Scientist: The surface this nanobody covers on D-dopachrome decarboxylase from Dermanyssoidea is a patch of helices and loops, with leucines lying among polar side chains.

The target is: MPLCVLRTNLRHSAFGEDFHRLFSKCVADALNKPHEKVTVVLENEANMSRGGSKESTVWLTIESVGVFSAEKNKQISQTLRAHLRNLILVPENRVVITLRDLPKDELV

The starting nanobody is: QVQLVESGGGLVQAGGSLRLSCAASGFTSSNFTIAWYRQAPGKEREWVAAIQLGEGRTKYADSVKGRFTISRDNAKNTVYLQMNSLKPEDTAVYYCYVYALKHYWGQGTQVTVSA

Predicted starting complex, target first:
Amino acid sequence: MPLCVLRTNLRHSAFGEDFHRLFSKCVADALNKPHEKVTVVLENEANMSRGGSKESTVWLTIESVGVFSAEKNKQISQTLRAHLRNLILVPENRVVITLRDLPKDELV
Amino acid sequence: QVQLVESGGGLVQAGGSLRLSCAASGFTSSNFTIAWYRQAPGKEREWVAAIQLGEGRTKYADSVKGRFTISRDNAKNTVYLQMNSLKPEDTAVYYCYVYALKHYWGQGTQVTVSA
């Protein structure tokens, strides 16, 4: 069950009405998990920066069971950066992704 | 069903201009992002520019910034890519693209820029 928190300084208006449906599908496909098991929290209009710049930025955190490895993480991050560029127009080099593998016992 | 049809490709001399069109249909929402990609022979497909239809925000690859302009005509459901100051390295097949639960690609239109 992927748990996603997307933090960004983008305004509410930068997100289309379909964003949650589209982005959760992007995550599901990237992780090979059921779409209905993906949870997304959007924290927009955050006071944040990257490299000292307040330009458009995303910090995406994903926790999930049994889908992360060094090899898979490279492909997952490339895929999700491309999707975020296409969905909300954030440059790939301003997307920070942290991936946390959860023990099966800790997702209840 | 989403359908994308590109047009406007052709042969042009370096320094010239072309305008590509992407006619889009089958959307149930006005909030999609439509992107242009290009693929030169023997190279990987490269993102060029995109426009978010709802807010109208645009972004460009560094290689085309200042030369290409993406725009839309709401009444015609059409996205345009105005390409100015064309260079031989802009030679490629140009595709429009949208993600709407699936990857939708147009058929592509050839742009050839001669020296």

Numbering is sequential along each chain. How do the two meet?

Colleague: The binder's CDR2 reaches target Ser13, Ala14 and Leu87 to Leu89, while CDR3 lies against the helices carrying Leu22 and His83. Binder Thr33, Tyr37, Trp47 and Tyr97 surround target Asn86. All structures and binding changes here come from computation on predicted interfaces, and none is measured. Each step mutates the best design so far, the incumbent, and only improvements carry forward.

Scientist: In CDR1, Ser29 grazes target Glu17 and Asp18, while Thr33 hydrogen-bonds to the backbone of target Asn86 and Leu87. Does S29G with T33L give the target a stronger partner?

Colleague: No, a far weaker one is predicted, with no reliable pose. Leucine cannot make threonine's side-chain hydrogen bonds and may be too bulky, but glycine could also loosen the loop.

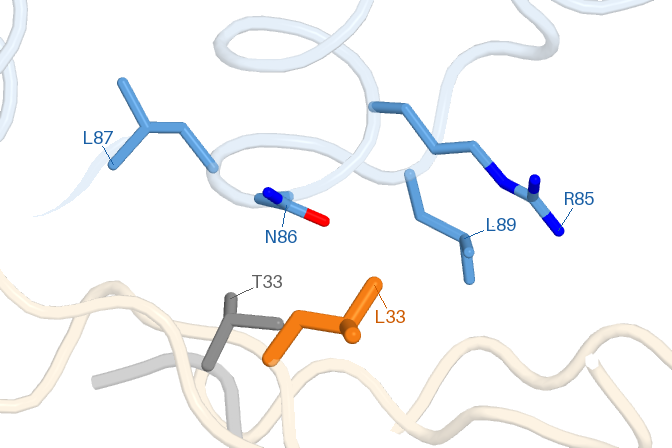
T33L beside target Asn86, Leu87 and Leu89, with the old side chain gray, the new one orange and target residues blue. Throughout, dashed lines are the polar contacts of just the one model drawn; the text follows the consensus of the predictions, so the two can differ.

Scientist: In CDR3, Ala100 brushes target Leu22, and Leu101 rests against target Arg21, Leu22 and Lys25. Does A100P with L101F hurt binding?

Colleague: Yes, predicted binding suffers badly, and the binder cannot be placed with confidence. Proline may constrain the loop, or phenylalanine may fit the helix poorly.

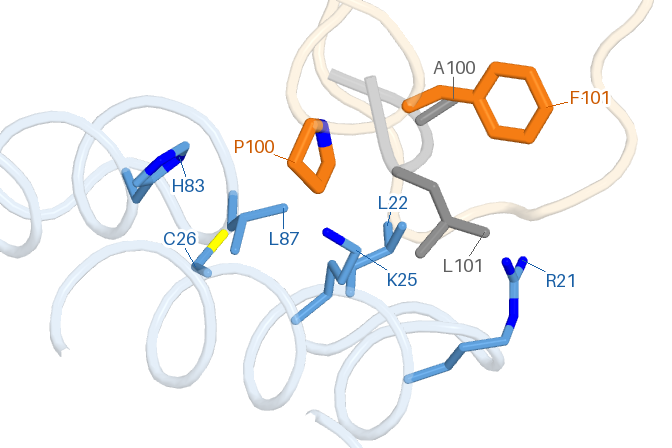
L101F and A100P laid onto the earlier pose, near target Arg21, Leu22 and Lys25.

Scientist: Phe32 in CDR1 just reaches target Asp18, and Tyr99 in CDR3 contacts target Leu22, Cys26 and His83. Does F32Y with Y99L disrupt association?

Colleague: No, modelled association is promoted, and both mutations are kept. Tyr32 hydrogen-bonds to target Asp18 and meets Leu22, while binder Leu99 settles against target His83, Asn86 and Leu87. The added hydroxyl suits a carboxylate, and the smaller leucine may fit that helix better, though neither can be credited alone.

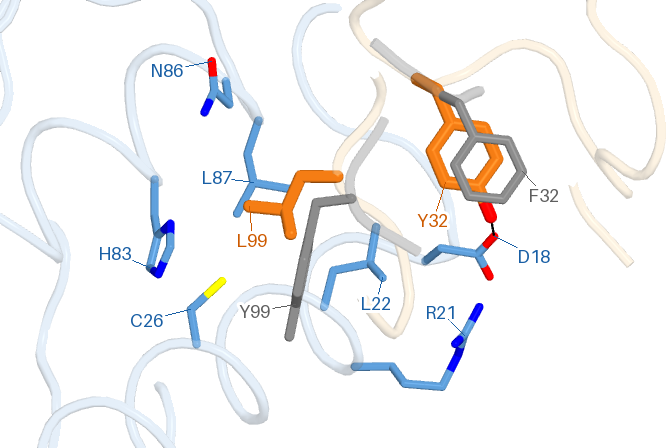
Y99L and F32Y with target Asp18, Leu22, His83, Asn86 and Leu87.

Scientist: Binder Thr33 now touches target Asn86 and Leu89 and bonds to the Leu87 backbone. Does T33V make a stronger partner than the incumbent?

Colleague: Yes, a stronger one is predicted, so it carries forward. Val33 gives up the hydrogen bond but contacts target Ile88 as well as Asn86 and Leu89. Valine keeps threonine's branched shape with a methyl replacing the hydroxyl, which probably suits these largely nonpolar neighbours.

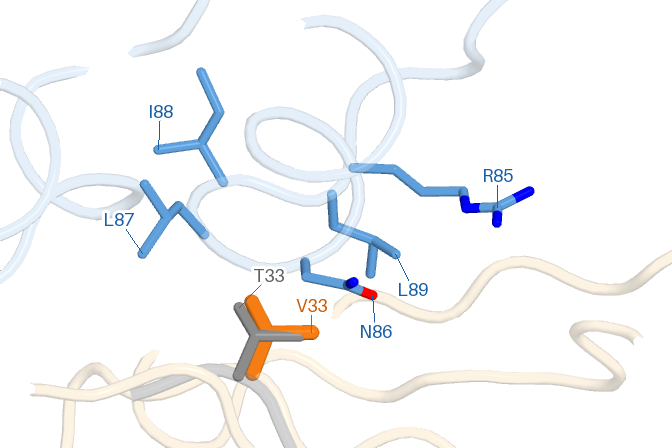
T33V against target Asn86, Leu87, Ile88 and Leu89.

Scientist: Lys59 in CDR2 lies along target Leu89 and Pro91. Does K59T hurt binding?

Colleague: Yes, it hurts computed binding, so lysine stays. Thr59 still meets target Leu89 but misses Pro91, suggesting that lysine's long hydrocarbon stem supplies useful reach.

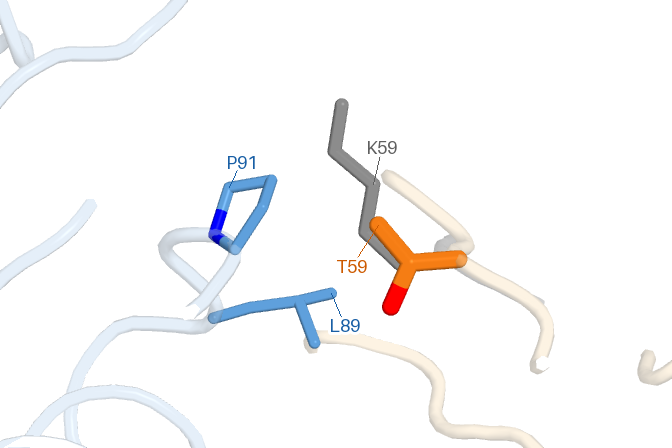
K59T beside target Leu89 and Pro91.

Scientist: Binder Val33 contacts target Asn86, Ile88 and Leu89, and Tyr97 in CDR3 both touches and hydrogen-bonds to that asparagine. Does V33N with Y97G disrupt association?

Colleague: Yes, severely in the prediction, and no dependable pose emerges. Putting an amide among nonpolar neighbours while removing an aromatic ring plausibly dismantles the enclosure around target Asn86.

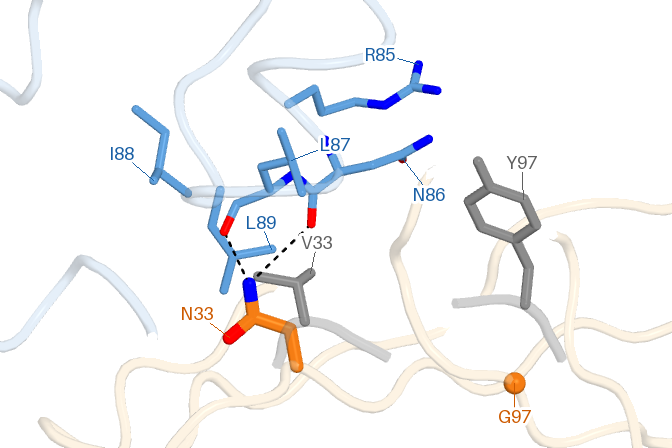
V33N and Y97G around target Asn86, Ile88 and Leu89.

Scientist: Asn31 in CDR1 touches target Phe15 and Gly16, bonding to the former's backbone. Arg57 in CDR2 bonds to the backbone of target Ile88 and Leu89. Does N31D with R57L give a stronger partner?

Colleague: No, a weaker one is expected. Asp31 retains only contact with target Gly16, and binder Leu57 simply leans on target Leu89. Neither new side chain can donate a hydrogen bond to a backbone carbonyl, which may explain the decline.

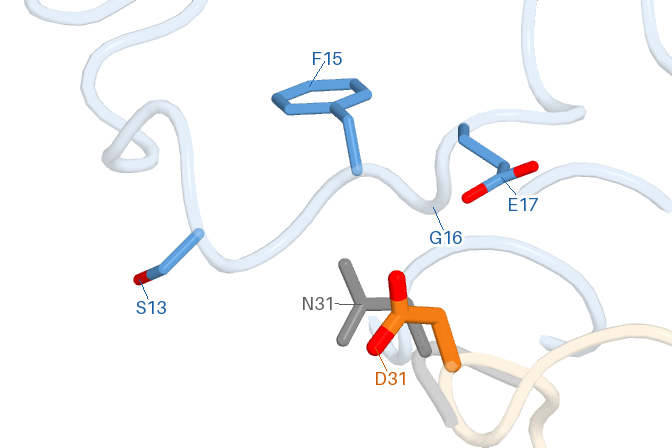
N31D near target Phe15, Gly16 and Glu17.

Scientist: Back to binder Val33 and Tyr97, which flank target Asn86. Does V33G with Y97R hurt binding?

Colleague: Yes, modelled binding falls sharply, leaving the pose uncertain. Glycine removes valine's packing surface, and flexible, charged arginine may be a poor substitute for the ring. Their effects cannot be separated here.

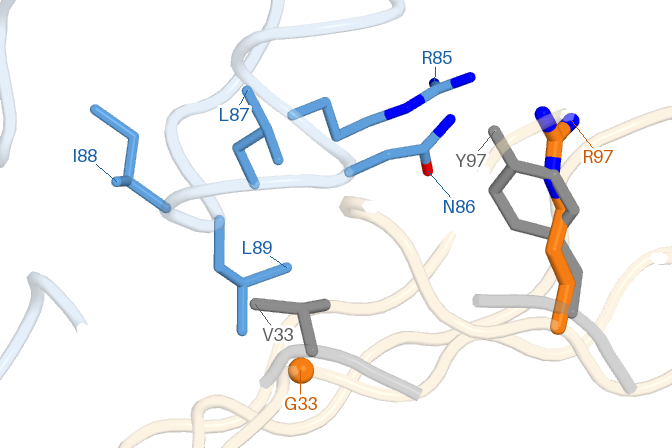
V33G and Y97R laid onto the earlier pose, by target Arg85 through Leu89.

Scientist: Binder Arg57 holds the target backbone at Ile88 and Leu89, while binder Ala100 skims target Leu22. Does R57V with A100Y disrupt association?

Colleague: Yes, predicted association is greatly disrupted. Val57 touches target Leu89 without the backbone bonds, and binder Tyr100 only grazes target Asp18 and Leu22. As in the step with R57L, binder Glu55 and Lys59 also lose packing, so arginine may help seat CDR2, although both steps include a second mutation.

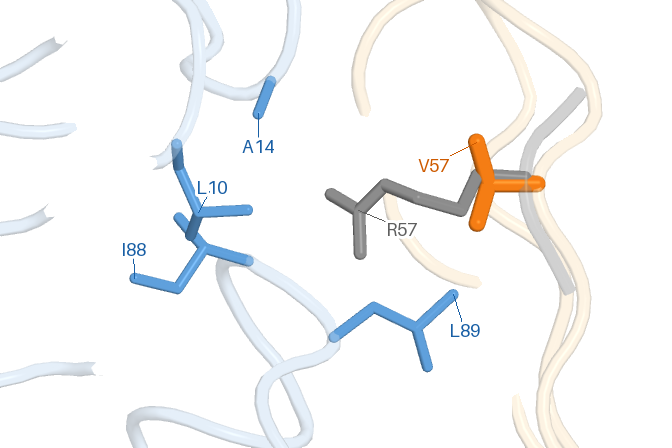
R57V with target Leu10, Ala14, Ile88 and Leu89.

Scientist: In CDR1, Thr28 hardly reaches target Asp18, whereas Tyr32 hydrogen-bonds to it. Does T28G with Y32E give a stronger partner?

Colleague: No, it is computed to be weaker. Gly28 brushes target Glu17, and binder Glu32 finds no lasting contact. A negative charge near target Asp18 is probably unwelcome, though glycine's flexibility may contribute.

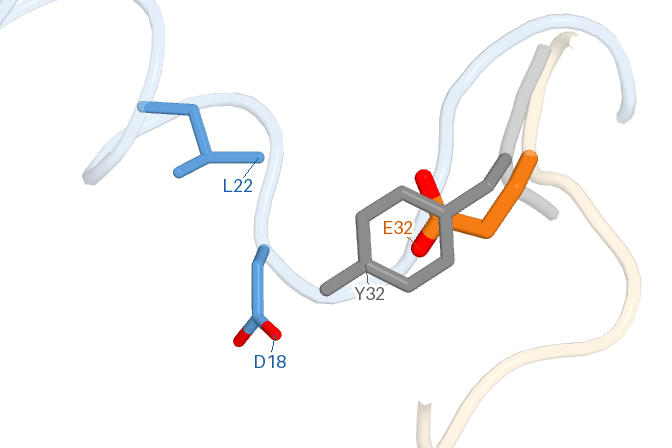
Y32E beside target Asp18 and Leu22.

Scientist: Binder Tyr32 therefore keeps that bond, and Ala50 in CDR2 lightly touches target Leu89. Does Y32N with A50V hurt binding?

Colleague: Yes, the predicted loss is large, with no trustworthy pose to inspect. Asparagine may lack tyrosine's reach, or valine may crowd its surroundings.

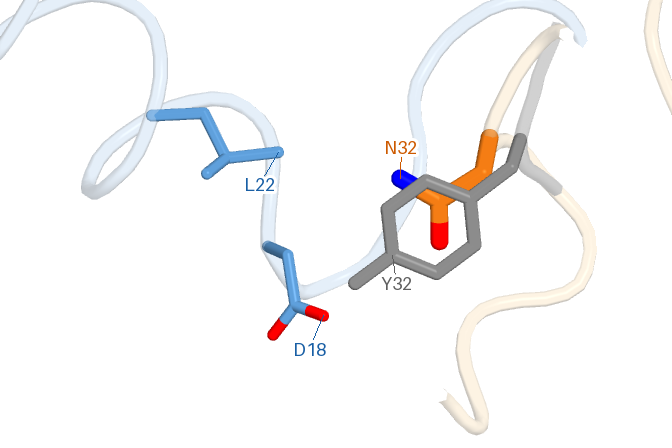
Y32N beside target Asp18 and Leu22.

Scientist: In CDR2, Gln52 bonds to the backbone of target Ser13, and Gly54 makes no consistent contact. Does Q52H with G54V disrupt association?

Colleague: No, association is promoted in the model, and this becomes the incumbent. His52 rests on target Ala14 and bonds to its backbone, while binder Val54 grazes target Ser13. The ring's combination of packing and bonding may help, but its share is unknown. CDR1 contacts also change: binder Ser29, Ser30 and Tyr32 gain packing against target Glu17, Asp18 and Phe15 respectively, while binder Asn31 and Tyr32 lose their earlier hydrogen bonds.

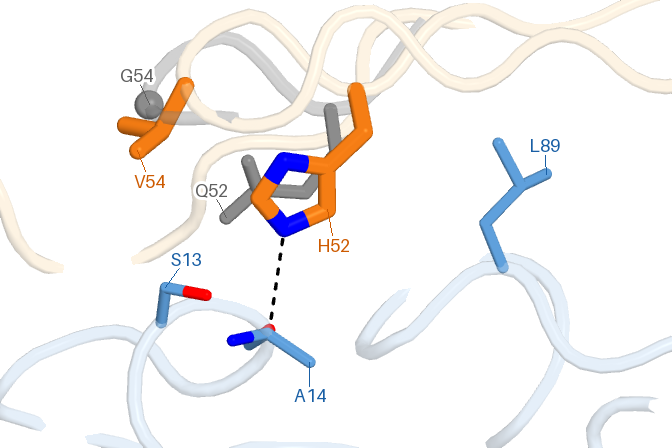
Q52H and G54V near target Ser13, Ala14 and Leu89.

Scientist: Ala35, at the end of CDR1, scarcely touches target Asn86. Does A35Q give a stronger partner?

Colleague: No, a weaker one is predicted. Gln35 hydrogen-bonds to target Arg85 and Asn86, and binder Tyr97 gains a bond to the latter. However, framework Tyr37 loses its bond to Asn86, framework Trp47 leaves Arg85, and binder Ser29 loses a bond to target Glu17. The larger side chain seems to displace more useful contacts than it adds.

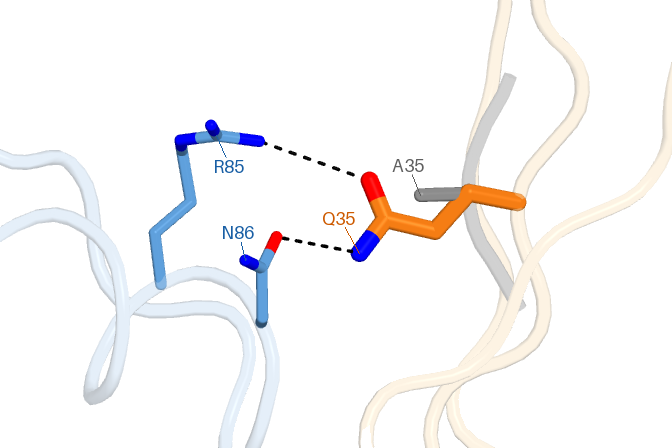
A35Q next to target Arg85 and Asn86.

Scientist: Binder Val33 now contacts target Asn86 through Leu89, and binder His52 holds target Ala14. Does V33W with H52T hurt binding?

Colleague: Yes, computed binding is far worse, and the placement is unresolved. Tryptophan is probably too large for valine's space, and threonine may fall short of the target backbone.

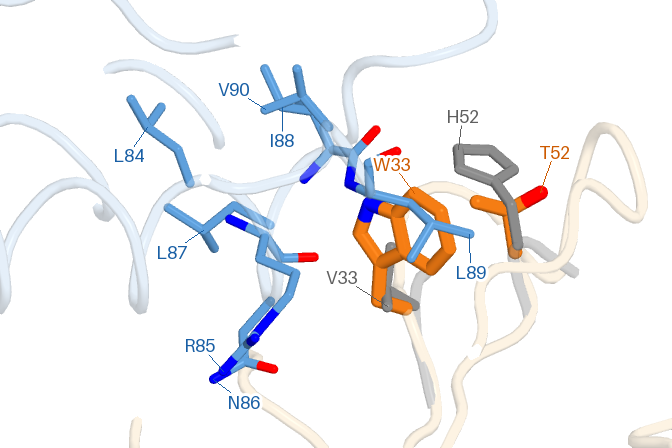
V33W and H52T laid onto the earlier pose, alongside target Leu84 through Val90.

Scientist: Binder Tyr97 lies against target Asn86. Does Y97I alone disrupt association?

Colleague: Yes, modelled association is heavily disrupted. Ile97 makes no stable contact, binder Tyr37 loses its bond to target Asn86, and binder Trp47 loses target Arg85. The tyrosine ring appears to support this whole cluster, beyond its own contact.

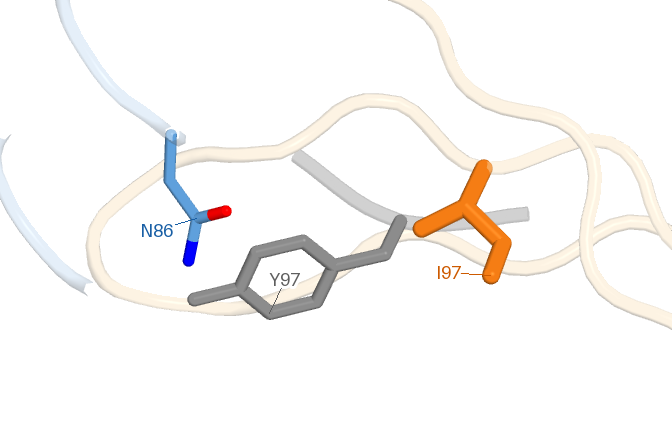
Y97I beside target Asn86.

Scientist: Glu55 in CDR2 touches target Ser13 and Ala14, hydrogen-bonding to the serine and to the alanine's backbone. Binder Ala100 still skims target Leu22. Does E55L with A100D give a stronger partner?

Colleague: No, a weaker one is expected. Leu55 preserves the packing without the bonds, binder Asp100 remains marginal, and binder Arg57 loses its bond to target Ile88. Polar contacts at this edge probably matter, though aspartate may share the blame.

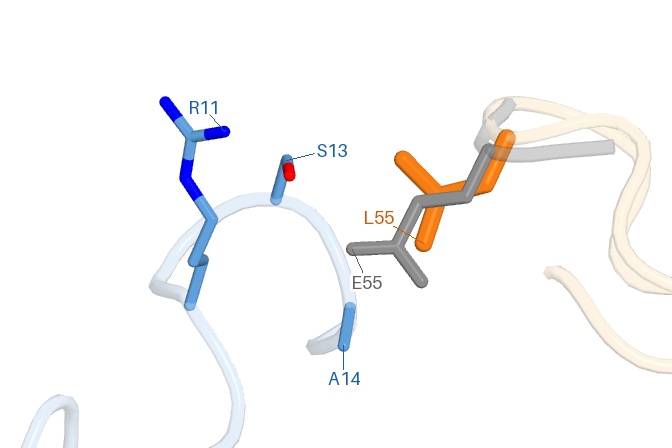
E55L near target Arg11, Ser13 and Ala14.

Scientist: Binder His52 and Glu55 both bond to the backbone of target Ala14, with the glutamate also holding target Ser13. Does H52Y with E55Q hurt binding?

Colleague: Yes, predicted binding drops steeply, without a credible pose. Tyrosine may be too large, or glutamine may alter the hydrogen bonding, but there are no contacts to decide between them.

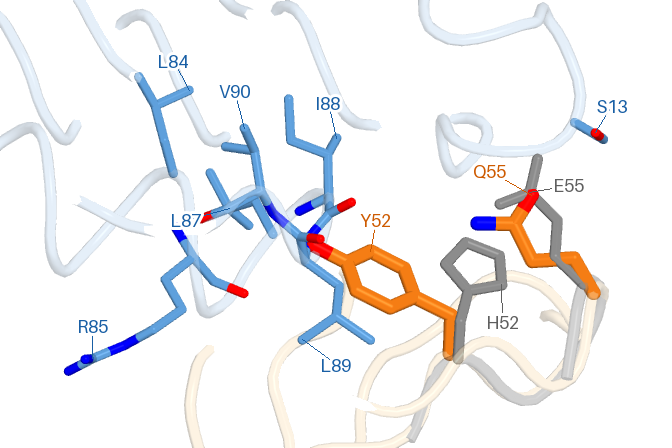
H52Y and E55Q laid onto the earlier pose, with target Ser13, Leu87, Ile88 and Leu89.

Scientist: Which design is best overall?

Colleague: The one carrying F32Y, T33V, Q52H, G54V and Y99L. It has a confidently modelled interface and is predicted to bind far better than the start.

Its sequence is: QVQLVESGGGLVQAGGSLRLSCAASGFTSSNYVIAWYRQAPGKEREWVAAIHLVEGRTKYADSVKGRFTISRDNAKNTVYLQMNSLKPEDTAVYYCYVLALKHYWGQGTQVTVSA

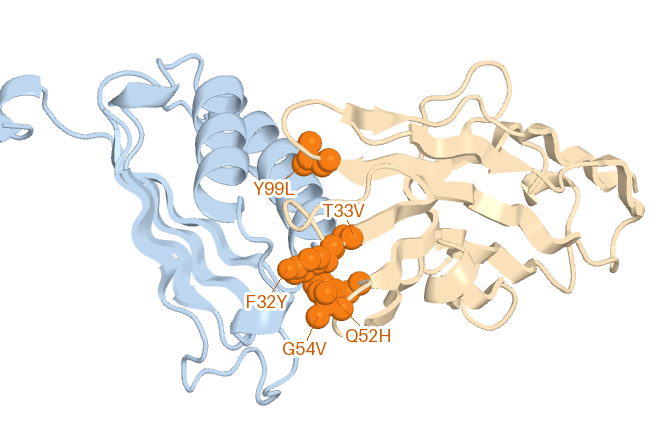
The whole final complex, with the target pale blue, the binder pale orange and side chains that differ from the start as orange spheres.

Scientist: What does this target want from a binder?

Colleague: The predictions favor a close fit around target Asn86 through Leu89. On the binder, that means a small, branched, nonpolar valine at 33 and an aromatic tyrosine at 97, with a small residue at 35 leaving room for Tyr37 and Trp47. A long side chain at 59 reaches target Pro91. Single mutations support the choices at 33, 35, 59 and 97.

Paired mutations more tentatively favor binder Tyr32 and Leu99 for packing, Arg57 for backbone hydrogen bonds, and His52 and Glu55 for polar contact with target Ser13 and Ala14. The predictions argue against bulk or glycine at binder position 33, acid at 32, and trading the hydrogen bonds at 55 and 57 for nonpolar contact. They also disfavor adding hydrogen bonds at the expense of the existing cluster around target Asn86.